# Mutating a nanobody against a RelE/ParE family toxin

The target was a type II toxin-antitoxin system RelE/ParE family toxin from Capnocytophaga.

Target sequence: MWDVRWSFEAESQYIDILSFWIEHNFSNTYSQKIMKAVEEAEETLSQNPYIAEEKEDCKNGIYFKYRKIVILRNFSLIYIVREAVEIVAFWDNRQDPQKLEI

Starting nanobody sequence: QVQLQESGGGLVQAGGSLRLSCAASGSISGFYFATWYRQAPGKQREWVATMFRGGRITYASSVEGRFTLSRDNAKNTVYLQMNSLKPEDTAVYYCNLWLDSEDYWGQGTQVTVSS

All structures and outcomes described here are computed predictions, unverified by experiment.

1. Carrying arginine 53 to valine in CDR2 and asparagine 96 to histidine in CDR3 (numbered sequentially along the chain), the binder formed a weaker predicted interaction than the starting design. Neither version could be placed reliably on the target, so contacts offered no explanation. The starting sequence remained the working design.

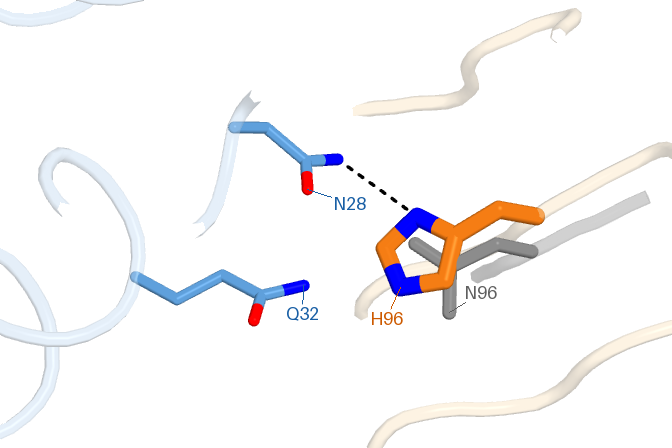
Asparagine 96 to histidine near target Asn28 and Gln32, with the old side chain gray, the new one orange and target residues blue. Each close-up shows one of several predicted models, with close polar atoms joined by dashes; the discussion ignores those that don't recur across predictions.

2. With arginine 56 to serine and threonine 58 to asparagine, both in CDR2, the binder underperformed the working design in predicted binding. The pair removed a positive charge and a branched side chain, but with the pose still uncertain, the cause was unclear.

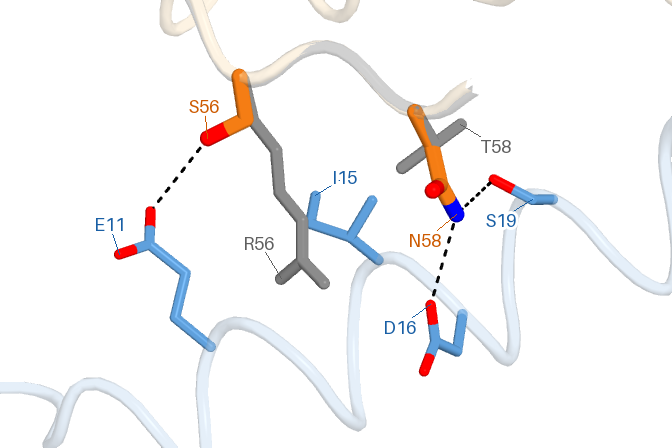
Arginine 56 to serine and threonine 58 to asparagine near target Glu11, Ile15, Asp16 and Ser19, with the old binder laid onto the new pose.

3. For the binder carrying phenylalanine 52 to tyrosine in CDR2, modelled association was disfavored relative to the working design. The mutation added only a hydroxyl, and there was no dependable pose to show what it met.

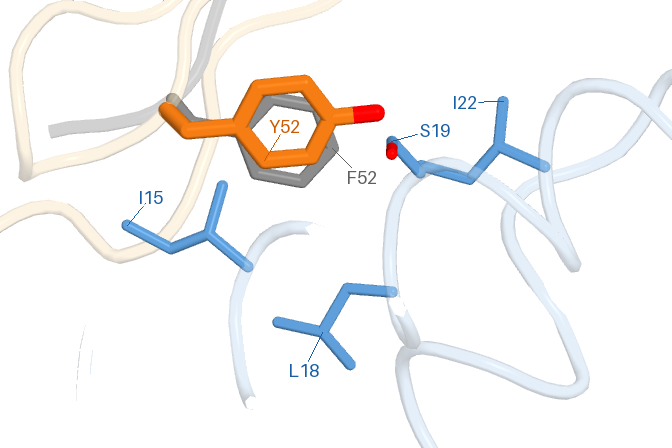
Phenylalanine 52 to tyrosine near target Ile15, Leu18, Ser19 and Ile22.

4. Phenylalanine 33 to methionine in CDR1 sent predicted binding sharply up. The binder now had a well-defined pose, with Met33 resting against target Asn28, Ser31, Gln32 and Met35. A slim, flexible side chain probably fitted this helical surface where a rigid ring could not. This became the working design.

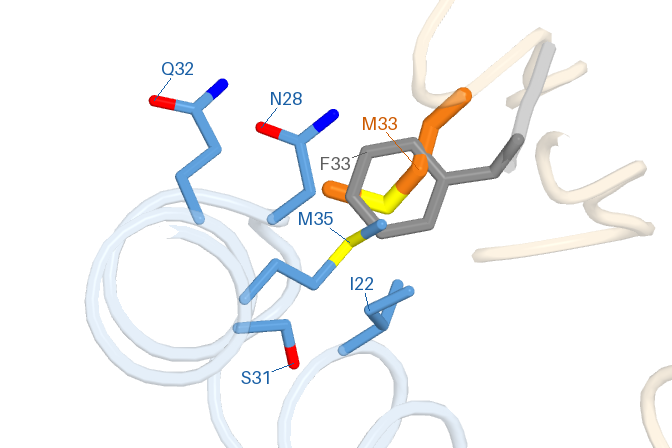
Phenylalanine 33 to methionine near target Ile22, Asn28, Ser31, Gln32 and Met35.

5. Tryptophan 98 to asparagine in CDR3 left predicted affinity far lower. Trp98 had covered target Gln32, Met35 and Lys36, whereas Asn98 reached only Asn28 and Gln32, and nearby framework contacts rearranged. A small amide presumably could not replace a broad ring lying across three long side chains. Trp98 stayed.

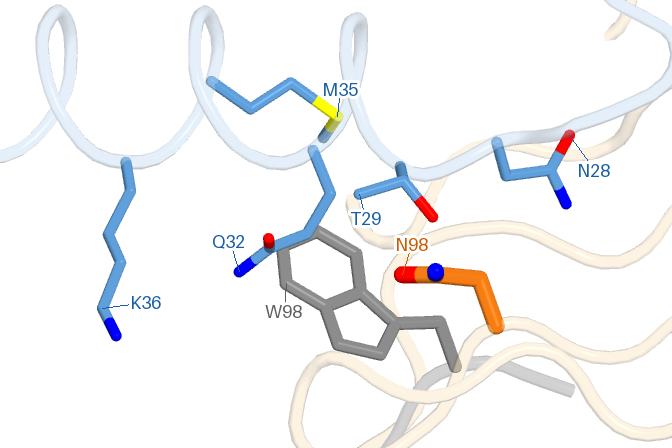
Tryptophan 98 to asparagine near target Asn28, Gln32, Met35 and Lys36.

6. Carrying arginine 56 to histidine in CDR2 and aspartate 103 to histidine in CDR3, the binder formed a much weaker predicted interaction than the working design. Arg56 had made a salt bridge with target Glu11 and touched Phe8 and Ile15, while binder Asp103 had hydrogen-bonded to target Gln32. The variant had no reliable pose, and either mutation could have been responsible.

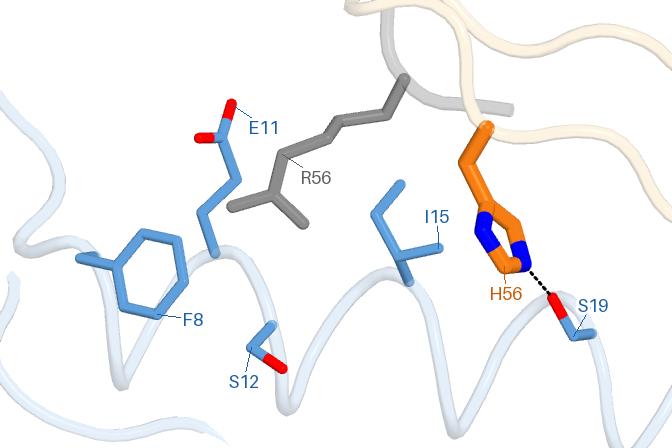
Arginine 56 to histidine near target Phe8, Glu11 and Ile15.

7. With arginine 56 to asparagine alone, the binder roughly matched the working design in predicted binding, and the mutation was not kept. Asn56 hydrogen-bonded to target Glu11 and still touched Ile15. The salt bridge therefore seemed dispensable, suggesting that trial 6 had suffered from histidine specifically or from losing binder Asp103.

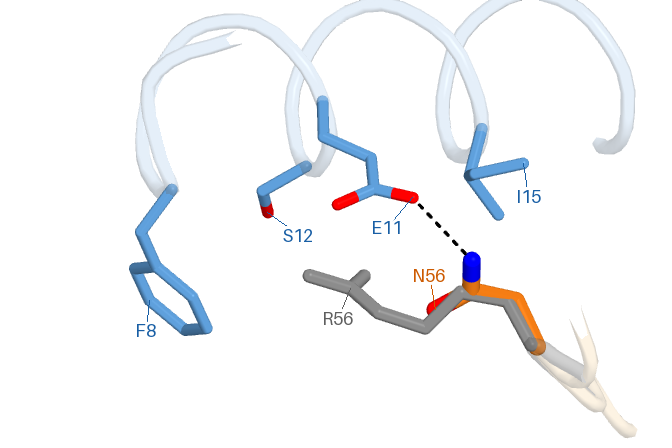
Arginine 56 to asparagine near target Phe8, Glu11, Ser12 and Ile15.

8. For the binder carrying phenylalanine 52 to methionine and tryptophan 98 to arginine, computed association was strongly disfavored relative to the working design. Phe52 had sat on the hydrophobic patch of target Ile15, Leu18 and Ile22, and binder Trp98 on the helix around target Met35. Removing both rings plausibly cost too much packing, and the pose became uncertain.

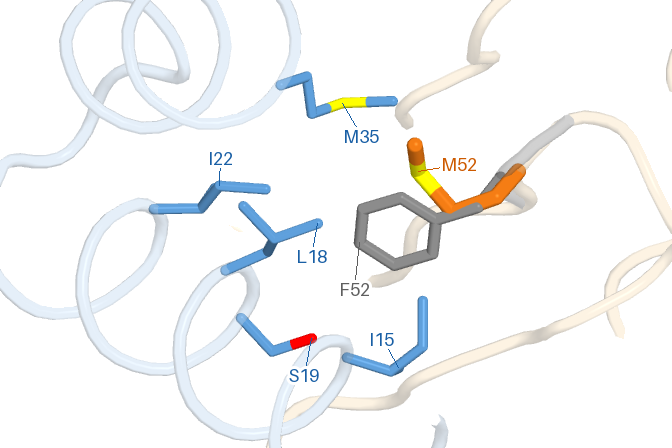
Phenylalanine 52 to methionine near target Ile15, Leu18 and Ile22, with the variant laid onto the earlier pose.

9. Tyrosine 32 to isoleucine in CDR1 with threonine 50 to valine in CDR2 took predicted binding far below the working design. Ile32 still touched target Met35 but lost tyrosine's packing and hydrogen bond with Glu39, and binder Arg53 lost its salt bridge to that glutamate. Val50 touched target Ile22 as threonine had. The contacts pointed toward position 32, without isolating it.

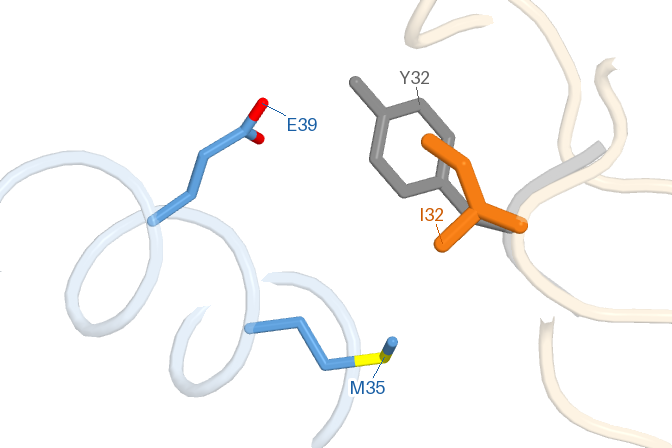
Tyrosine 32 to isoleucine near target Met35 and Glu39.

10. Arginine 56 to lysine with threonine 58 to isoleucine left predicted affinity higher. The pose shifted, and Lys56 formed a salt bridge with target Asp16 in place of arginine's with Glu11. Ile58 traded a hydrogen bond to target Ser19 for packing across Ser19, Ile22 and Glu23, while binder Tyr32 moved from target Glu39 to Glu11, Tyr14 and Ile15. Broader nonpolar contact may have helped. Both mutations entered the working design.

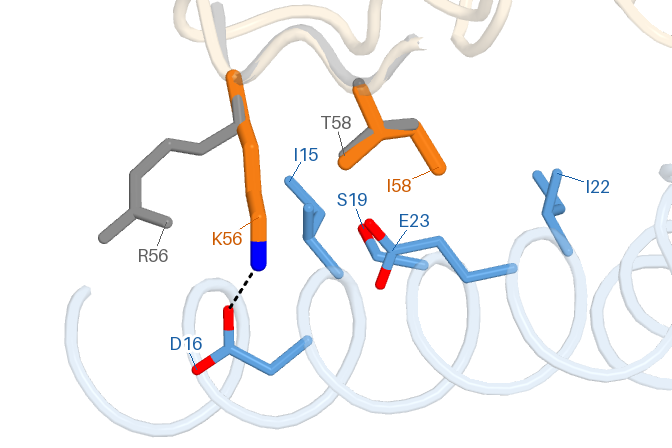
Arginine 56 to lysine and threonine 58 to isoleucine near target Asp16, Ser19, Ile22 and Glu23, with the old binder laid onto the new pose.

11. Carrying threonine 35 to asparagine in CDR1 and glutamate 102 to leucine in CDR3, the binder formed a far weaker modelled interaction than the working design. Thr35 had hydrogen-bonded to target Asn28, which the new asparagine only grazed, and binder Tyr37 lost its bond to that residue's backbone. Leu102 could not keep glutamate's salt bridge with target Lys36. Either set of polar losses might have mattered.

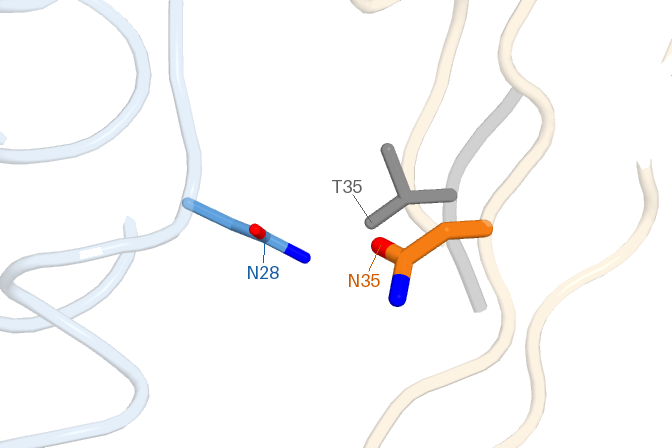
Threonine 35 to asparagine near target Asn28.

12. With tyrosine 32 to isoleucine and threonine 35 to valine, the binder greatly underperformed the working design in predicted binding. Ile32 retained target Met35 but lost Glu11, Tyr14 and Ile15. Valine resembles threonine but lacks its hydroxyl, and position 35 lost its bond to target Asn28. Binder Tyr37 again lost its backbone bond there, suggesting that the two bonds supported each other.

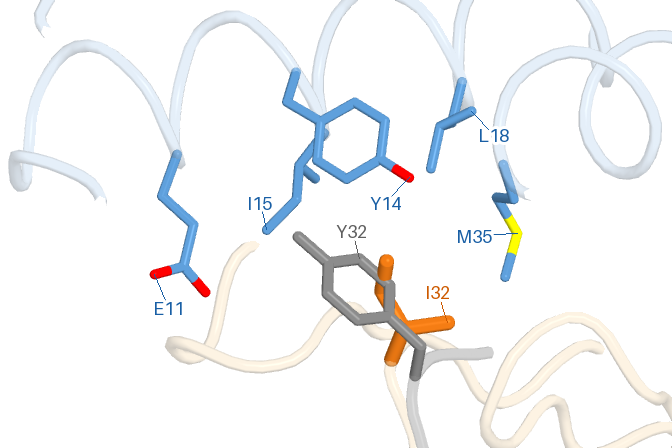
Tyrosine 32 to isoleucine near target Glu11, Tyr14, Ile15 and Met35.

13. For the binder carrying serine 29 to leucine and tyrosine 32 to methionine in CDR1, predicted association was on par with the working design, which stood unchanged. Position 29 made no lasting contact either way. Met32 lost the hydrogen bond to target Glu11 but preserved packing against Tyr14, Ile15 and Met35, so covering that patch probably mattered more than the bond.

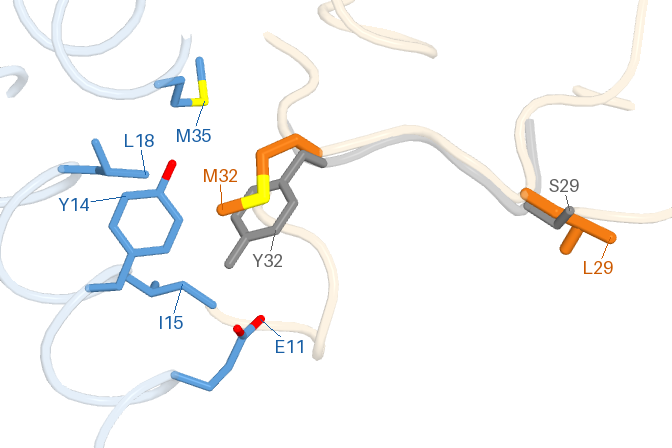
Serine 29 to leucine and tyrosine 32 to methionine, with target Glu11, Tyr14, Ile15 and Met35.

14. Aspartate 100 to asparagine in CDR3 kept predicted binding about flat. Neither side chain engaged the target steadily, which probably explains why removing the charge mattered little. The working design retained Asp100.

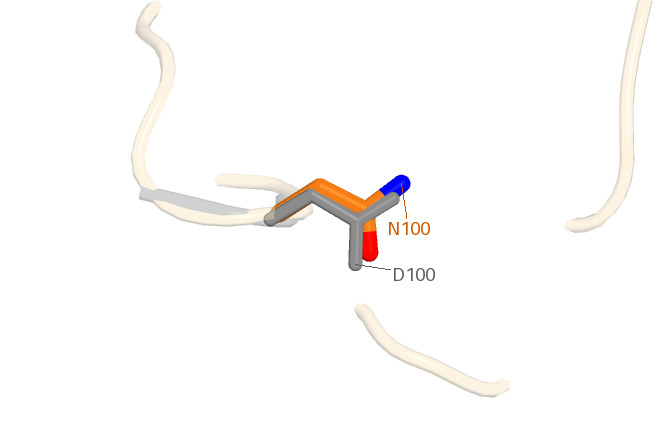
Aspartate 100 to asparagine, with no target residue close enough to draw.

15. Tyrosine 32 to phenylalanine with arginine 53 to tryptophan left expected affinity higher. Trp53 replaced arginine's salt bridge to target Glu11 with a hydrogen bond and spread over Tyr14, Ile15, Leu18 and Met35. Binder Phe32 only brushed target Met35, while binder Phe31 gained target Trp6, Glu11 and Tyr14. Tryptophan, a large ring system with a hydrogen-bond donor, apparently took over tyrosine's role, although the gain belonged to the pair. Both joined the working design.

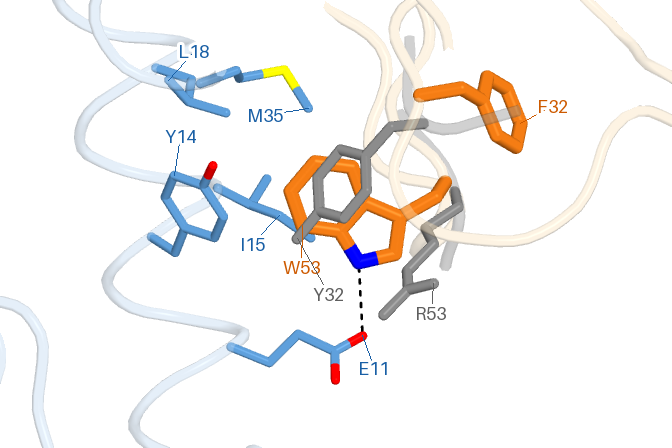
Tyrosine 32 to phenylalanine and arginine 53 to tryptophan near target Glu11, Tyr14, Ile15, Leu18 and Met35.

16. Carrying phenylalanine 52 to tyrosine in this new background, the binder formed a weaker predicted interaction than the working design. Tyr52 gained hydrogen bonds to target Ser19 but lost Ile22. Binder Phe31 also lost its contacts, although Phe32 gained some. The added polar bonds seemingly did not repay the disturbed packing.

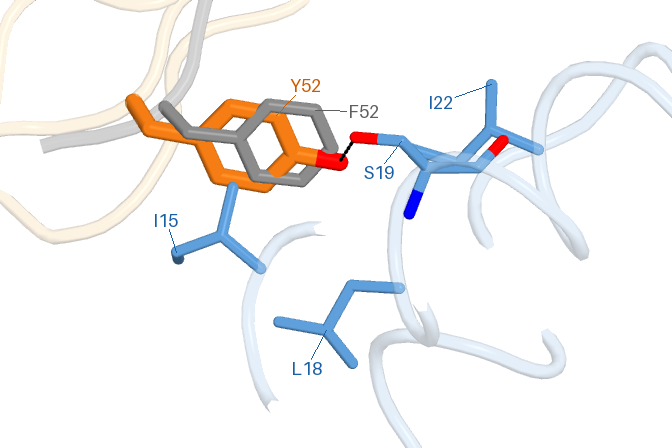
Phenylalanine 52 to tyrosine near target Ile15, Leu18, Ser19 and Ile22.

17. With serine 101 to asparagine in CDR3, the binder about matched the working design in predicted binding. Asn101 kept one of serine's two hydrogen bonds to target Glu39 and leaned on Lys36, which binder Trp98 no longer touched. These exchanges may have cancelled out, and Ser101 stayed.

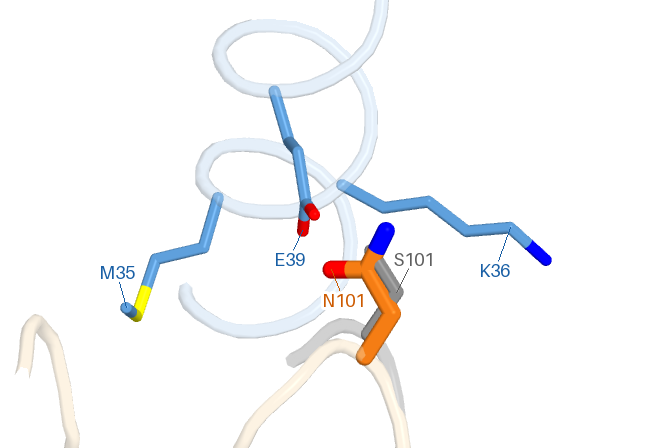
Serine 101 to asparagine near target Met35, Lys36 and Glu39.

The best design came from trial 15 and was predicted to bind far better than the start. It carried tyrosine 32 to phenylalanine, phenylalanine 33 to methionine, arginine 53 to tryptophan, arginine 56 to lysine and threonine 58 to isoleucine.

Final sequence: QVQLQESGGGLVQAGGSLRLSCAASGSISGFFMATWYRQAPGKQREWVATMFWGGKIIYASSVEGRFTLSRDNAKNTVYLQMNSLKPEDTAVYYCNLWLDSEDYWGQGTQVTVSS

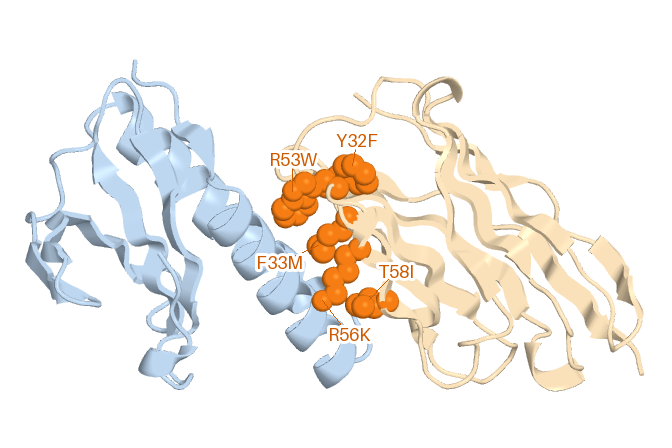
The final complex, with the target pale blue, the binder pale orange and side chains that differ from the start as orange spheres.

Against this target, the predictions favored broad nonpolar coverage of two helical stretches. Binder Phe52, Trp53 and Ile58 covered the stretch from target Tyr14 to Glu23, flanked by binder Phe31, Trp47 and Thr50. Around target Gln32 and Met35, the favored binder residues were the large aromatic Trp98 and the flexible Met33, the only gain traced to a single mutation.

The favored polar contacts ran from binder Thr35, Tyr37 and Asn96 to target Asn28, and from binder Lys56, Ser101 and Asp103 to target Asp16, Glu39 and Gln32, respectively. Binder positions 29, 100 and 101 appeared to tolerate the mutations tried.

The predictions argued against phenylalanine at binder position 33, tyrosine at 52 and a small polar residue at 98. Isoleucine at 32 and replacements of Thr35, Glu102 or Asp103 also looked risky, though that evidence came only from paired mutations.